The target is a DUF424 family protein from Methanogenium.

Target sequence: MYMKIHRYSGVGHIVAVCDTELLNTTLTDEDLTIHVNEGFYGTTQCTDDEVKDAIMHASNCNLIGKKAIRIAIECGILDKNGYMMIGDVPHAQIYRT

Starting binder sequence: SKEELKKELEKLGDEGLKILEEIEKKYSEEGKDLPSNAKLQQKLINVISKMVFLSKETGDYDDLEEVMEVLKEVSPKIYQMVELGLKNNQ

Structure prediction before any mutation:
Amino acid sequence: MYMKIHRYSGVGHIVAVCDTELLNTTLTDEDLTIHVNEGFYGTTQCTDDEVKDAIMHASNCNLIGKKAIRIAIECGILDKNGYMMIGDVPHAQIYRT
Amino acid sequence: SKEELKKELEKLGDEGLKILEEIEKKYSEEGKDLPSNAKLQQKLINVISKMVFLSKETGDYDDLEEVMEVLKEVSPKIYQMVELGLKNNQ
Repeated sequence: MYMKIHRYSGVGHIVAVCDTELLNTTLTDEDLTIHVNEGFYGTTQCTDDEVKDAIMHASNCNLIGKKAIRIAIECGILDKNGYMMIGDVPHAQIYRT
Repeated sequence: SKEELKKELEKLGDEGLKILEEIEKKYSEEGKDLPSNAKLQQKLINVISKMVFLSKETGDYDDLEEVMEVLKEVSPKIYQMVELGLKNNQ
């Protein structure tokens, strides 16, 4: 999986995770078109454990792909009904307090 | 400072409304599934994610609510995505 940590001065961070095969692809579903941008999701591959540690401590998560979503559900930070489909690809945002 | 965060939130709100205007124009002129819209939609999602964070930090939801109201009309799927994200941490 690719992962990138976006830090905002004084306000926390967003962890963006995508499945390996999705980077730089475009997903379309009805009026929604999403480009899985490497500038946002990063080009650094991370292990499942590295992703688990990062998303459990993040202020916000942006997750795209079956593997990324499965890991978030397994960690208990995402409910099994907390994601939506873009075509056949699951996507979720998590806004923590 | 909290005042600096509120100014940044206001700036992000203006940016979000501009992106929504651009998306709406492209929908009416070219169609909803064009690649040029994909980058605008991703940029909008990123802006809204920052706005959600700053709204929580400041306790000021006025700018976010304005963007969300327009978003519901312009991009219902993105609106659904953000609404679901807000519920994920109830």

Every structure and binding effect described here is a computational prediction, not a measurement.

## Trial 1

Introducing I45V, V52A, K77L and L84F into the starting binder strongly disfavors predicted binding, and the set is discarded. No reliable complex emerges. Leucine cannot keep binder K77's salt bridge to target D29, and alanine offers target Y95 less surface than valine, but neither explanation is tested alone.

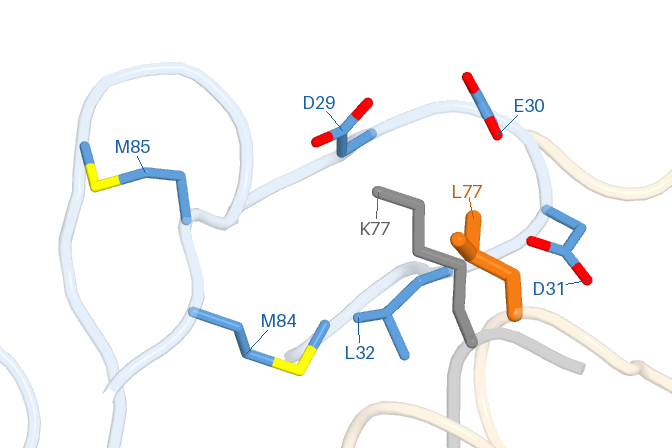
K77L overlaid on the parent's pose near target D29 and L32, with the old side chain gray, the new one orange and target residues blue. Throughout, dashed lines are the polar contacts of just the one model drawn; the description keeps to bonds found in a majority of the models.

## Trial 2

The bottom line on L34K, K39D and N88Q is improved predicted binding, so this variant becomes the parent. In helix 4, binder N88 hydrogen-bonds to the backbone of target G82 and Q93, whereas the longer Q88 reaches the backbone of target D79. Binder positions 34 and 39 make little contact, so this switch may account for the gain, as may new packing of binder Q42 on target F40 and binder K50 on target V11.

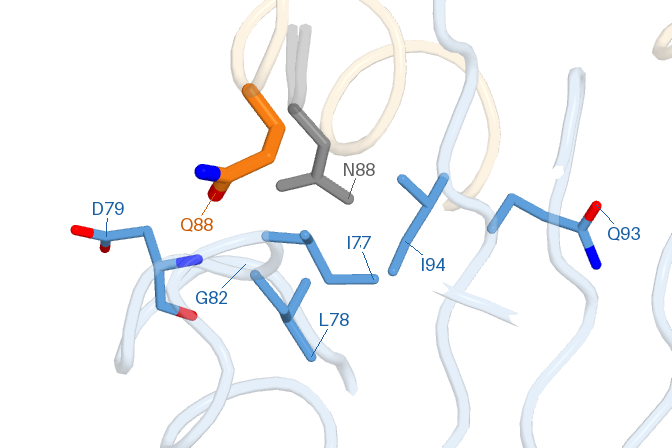
N88Q with target D79, G82 and Q93.

## Trial 3

If K32N, D33I, K56R and L86F are introduced, predicted binding is essentially unchanged, and the parent stays. The binder's loop loses touch with target D31. Binder R56 trades a hydrogen bond to the target Y95 backbone for packing, while F86 rests on that tyrosine as leucine did. Binder G85 gains a backbone hydrogen bond there, so gains and losses may cancel.

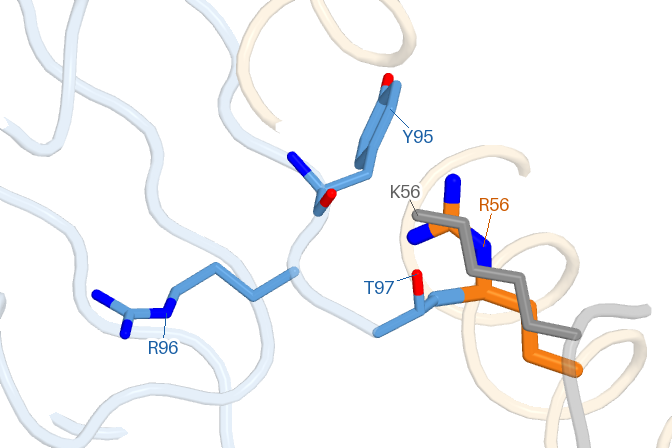
K56R with target Y95, R96 and T97.

## Trial 4

The combination of K34P, K50I, F53M and G85A favors binding in the model and is carried forward. In helix 2, binder M53 keeps phenylalanine's contacts with target V11 and G12 and exchanges S59 for I14 and N60, perhaps because a flexible chain follows this surface better. Binder A85 adds a methyl group against target Q93 and Y95, I50 still packs on target Y8, and P34 has no persistent contact. Binder S49 moves its hydrogen bond from target Q93 to N60. The gain comes despite loss of the salt bridge to target D29.

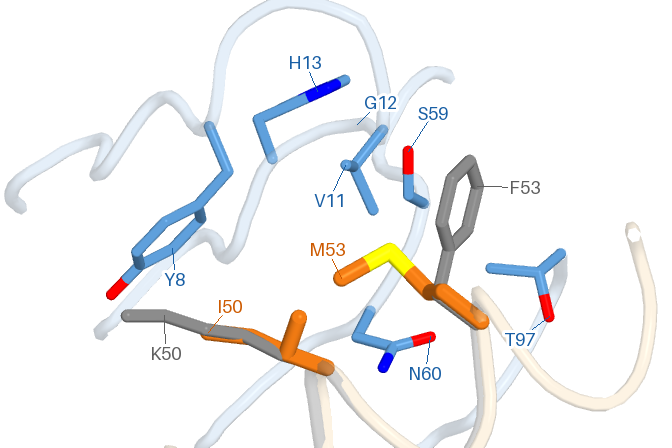
F53M and K50I with target Y8, V11, G12 and N60.

## Trial 5

For Q42R, I78Y and N89T, the computed result is poorer binding, and the parent is retained. Binder R42 packs on target N37 and F40, which glutamine at most grazed, and Y78 stays on target L32. Binder T89 loses asparagine's hydrogen bond to the target Y95 backbone. That loss, with reduced packing on target Q93 and loss of the hydrogen bond to N60, may outweigh the new contacts.

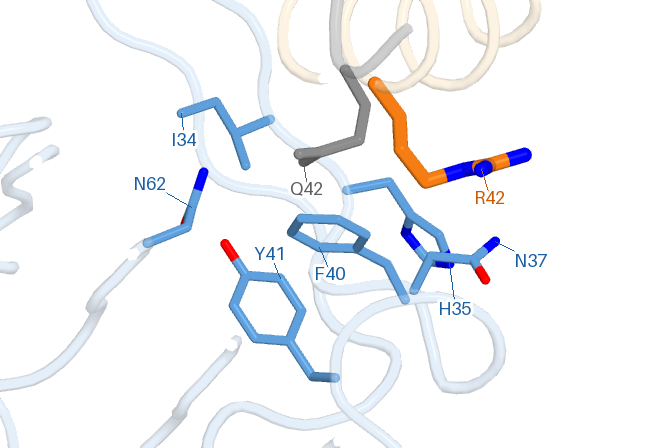
Q42R with target N37, F40 and Y41.

## Trial 6

With L54A, E57K and Q80E, the predicted verdict is improvement, giving a new parent. Binder E57 has no lasting contact, but K57 packs on target V11 and hydrogen-bonds to its backbone, a bond lysine can donate and glutamate cannot. The smaller binder A54 largely withdraws from V11, possibly making room. Binder E80 packs on target M84 as glutamine did.

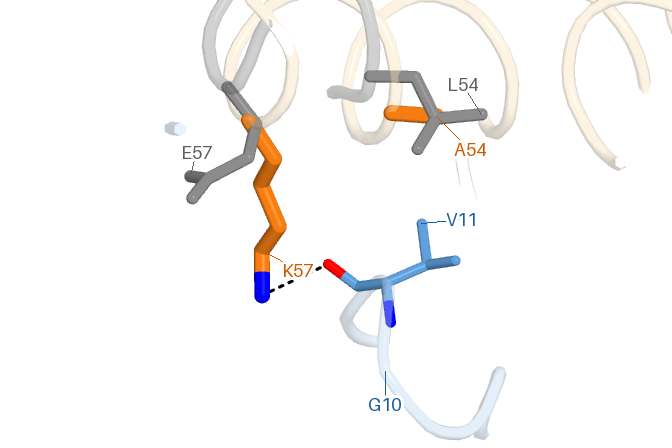
E57K and L54A with target G10 and V11.

## Trial 7

Together, L5I, I45F and Q88E disfavor predicted binding and are not kept. Binder Q88 packs on target L78 and D79 and hydrogen-bonds to the D79 backbone. Glutamate instead places a negative charge beside that aspartate, a plausible source of repulsion. Binder F45 extends its packing from target Q93 to I34 and H91 without rescuing the variant, and binder position 5 remains peripheral.

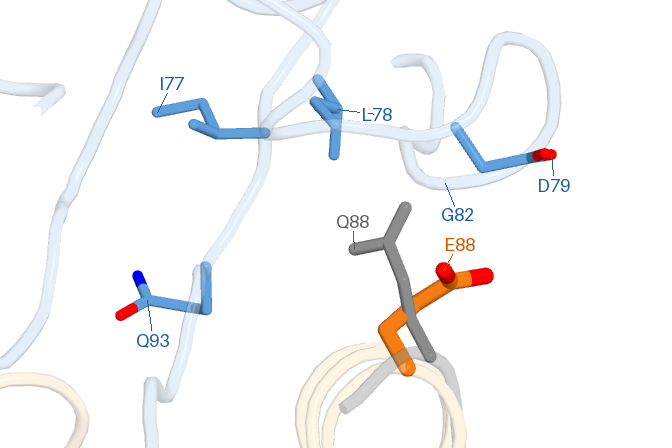
Q88E with target L78 and D79.

## Trial 8

The net effect of D39I, M53V, K56N and A85S is much poorer predicted binding, so the parent stands. Binder M53 spreads across target V11 through I14, S59 and N60, whereas the short, branched valine reaches only V11 and N60. This probably contributes, along with the lost hydrogen bond from binder S49 to target N60. Binder I39 gains packing on target H35, S85 bonds to the target Q93 backbone, and position 56 stays marginal.

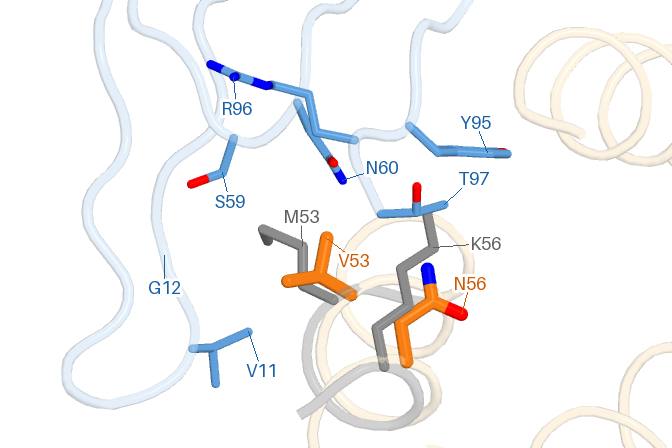
M53V and K56N with target V11, G12, N60 and T97.

## Trial 9

If Y27F, D39E, K77R and E80W are introduced, the model predicts severe impairment, and all are dropped. Binder R77 forms salt bridges with target D29 and E30, which looks favorable. However, binder W80 loses glutamate's packing on target M84, F27 loses tyrosine's faint contact with target D31, and E39 remains unengaged. These modest contact losses do not explain the size of the decline.

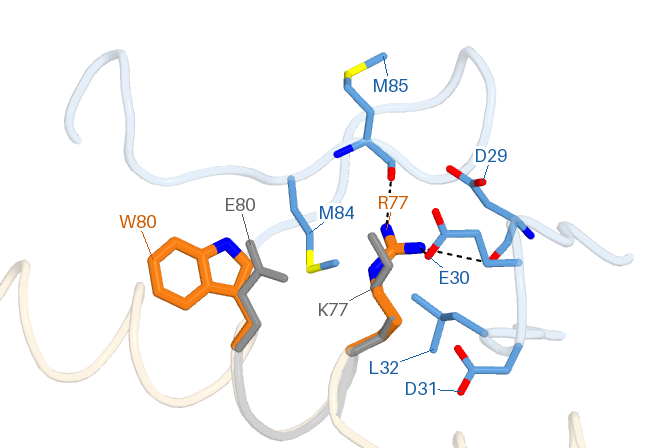
K77R and E80W with target D29, E30 and M84.

## Trial 10

The set P35E, A38G, I45L and M81I favors predicted binding and yields the next parent. Binder E35 packs on target H35, where proline had no stable contact. Binder G38 gives up packing on target T33 for a backbone-to-backbone hydrogen bond with H35, suggesting that removing the methyl group permits a closer approach. Binder D39 now engages target H35 and N37. Binder I81 adds target L32 to methionine's contacts with M84, H91 and Q93, while L45 stays on Q93.

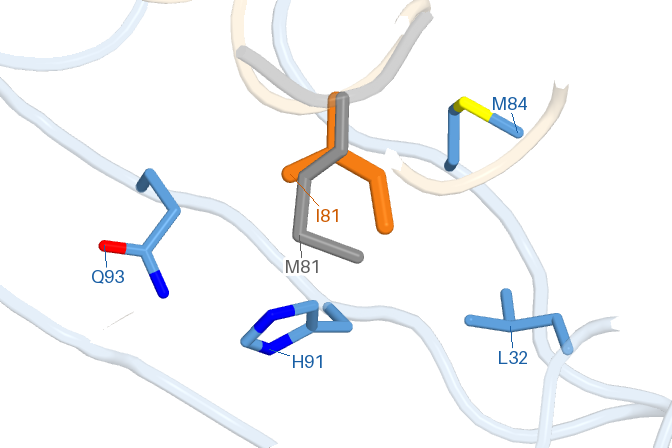
M81I with target L32, M84, H91 and Q93.

## Trial 11

The bottom line on Y27D, P76A, L84H and A85M is far poorer predicted binding, leaving the parent in place. The complex cannot be modelled with confidence. Binder Y27 packs on target D31 and bonds to its backbone, so an aspartate there might be repelled. Methionine may also crowd the space that binder A85 fills against target Q93 and Y95, and histidine is a more polar neighbor for target M84 than leucine.

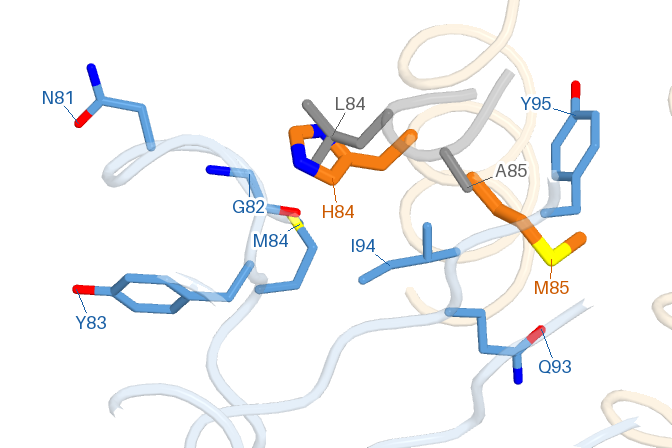
L84H and A85M with target M84, Q93 and Y95.

## Trial 12

With E35N, Q42K, M53W and L86M, the computed verdict is a large impairment, and the parent is kept. Again no dependable pose results. In the parent, binder Q42 hydrogen-bonds to target Y41 and N62, an arrangement lysine may not reproduce. Tryptophan may be too bulky for the surface that binder M53 follows along target V11 through I14.

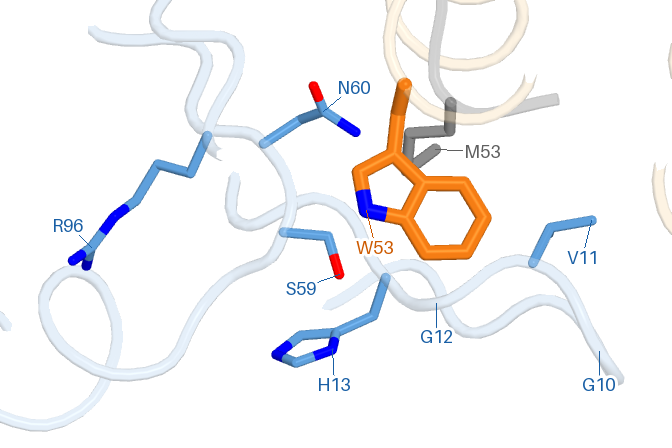
M53W with target V11, G12, H13 and N60.

## Trial 13

In combination, K25E, A54I and E80K strongly disfavor predicted binding and are rejected. Binder I54 restores packing on target V11, K80 still meets target M84, and position 25 stays out of contact. Yet binder Y27 moves from target D31 to Y8, S9 and V11, and binder E35 leaves target H35. This suggests that the binder sits differently, though the responsible mutation is unclear.

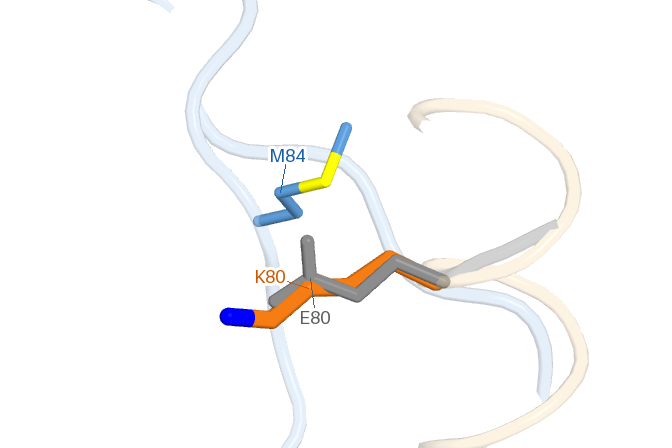
E80K with target M84.

## Trial 14

For Y27R, N46W, K77H and V82L, the prediction is poorer binding, so the parent continues. Binder R27 adds a salt bridge with target D31, W46 extends from target F40 to H6 and Y8, and L82 stays on target Y95. However, binder H77 replaces lysine's salt bridges to target D29 and E30 with hydrogen bonds to E30 and D31, and binder Q42 loses its bond to target N62. These losses may outweigh the additions.

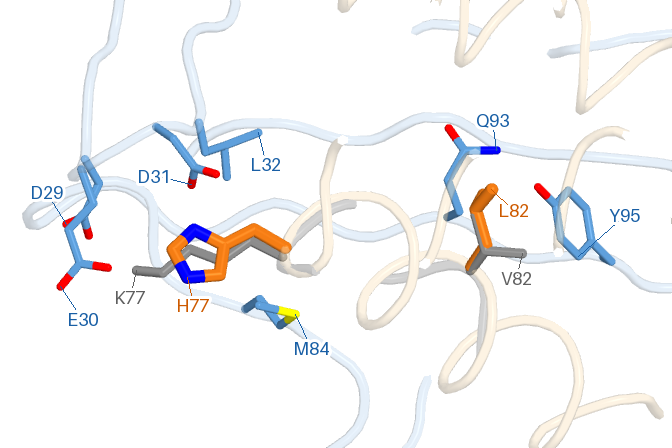
K77H and V82L with target D29, E30, D31 and Y95.

## Trial 15

If P34E, P76D, L84V and L86A are introduced, predicted binding is greatly impaired, and none is adopted. No trustworthy pose is obtained. Shortening binder L84 and L86 probably weakens their packing on target M84 and Y95, respectively. The two prolines hardly contact the target, but their replacements add negative charge near its acidic D29 to D31 stretch.

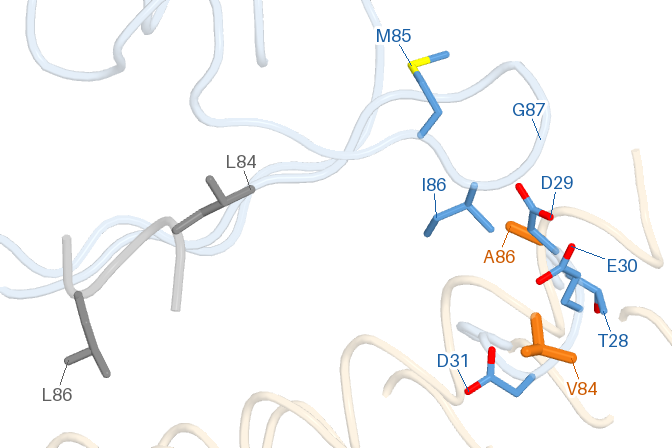
L84V and L86A overlaid on the parent's pose, with target T28 through D31 and M85 through G87.

## Trial 16

The combination of G13R, N46F and S75A has a neutral influence on predicted binding, and the parent remains. Binder F46 adds target H6 and I14 to asparagine's packing on F40, while binder positions 13 and 75 stay out of contact. Lost packing of binder K57 on target G10 and binder K77 on target M84 may offset the gain.

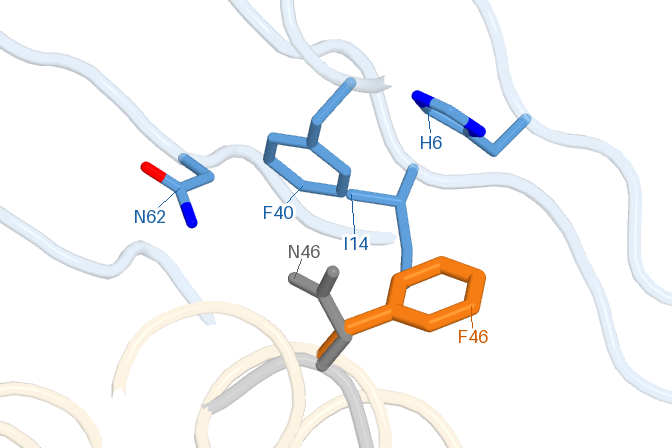
N46F with target H6, I14 and F40.

## What the predictions favor

The best design comes from trial 10 and accumulates the mutations of trials 2, 4, 6 and 10, with proline superseding lysine at position 34. It is predicted to bind far better than the starting binder, with a confidently modelled interface.

Final binder sequence: SKEELKKELEKLGDEGLKILEEIEKKYSEEGKDPESNGDLQQKLLNVISIMVMASKKTGDYDDLEEVMEVLKEVSPKIYEIVELALKQNQ

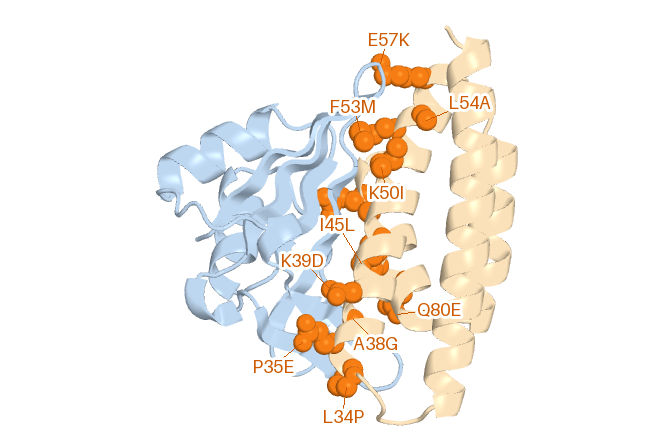
The final complex, with the target pale blue, the binder pale orange and side chains that differ from the start as orange spheres.

Binder helices 2 and 4 carry most of the interface. Because mutations are tested in groups, each positional preference is an inference.

In helix 2, the predictions favor glycine at 38 for backbone pairing with target H35, flanked by acidic residues at 35 and 39. Glutamines at 41 and 42 and serine at 49 supply hydrogen bonds, and leucine at 45 packs on target Q93. Around target V11, the preferred combination is flexible methionine at 53, small alanine at 54 and lysine at 57.

In helix 4, they favor aliphatic side chains at 78, 81, 82, 84 and 86 against target L32, M84 and Y95, with alanine at 85. Lysine at 77 complements target D29 and E30, glutamate is preferred at 80, and neutral amides at 88 and 89 bond to the target backbone. Tyrosine at 27 in helix 1 holds target D31.

The predictions argue against acidic side chains beside target D31 or D79, valine or tryptophan at binder position 53, and a bulky residue at 85. Every variant replacing binder L84 also loses its reliable pose. Additional aromatic contacts at binder positions 45 and 46 bring no predicted gain in the combinations tried.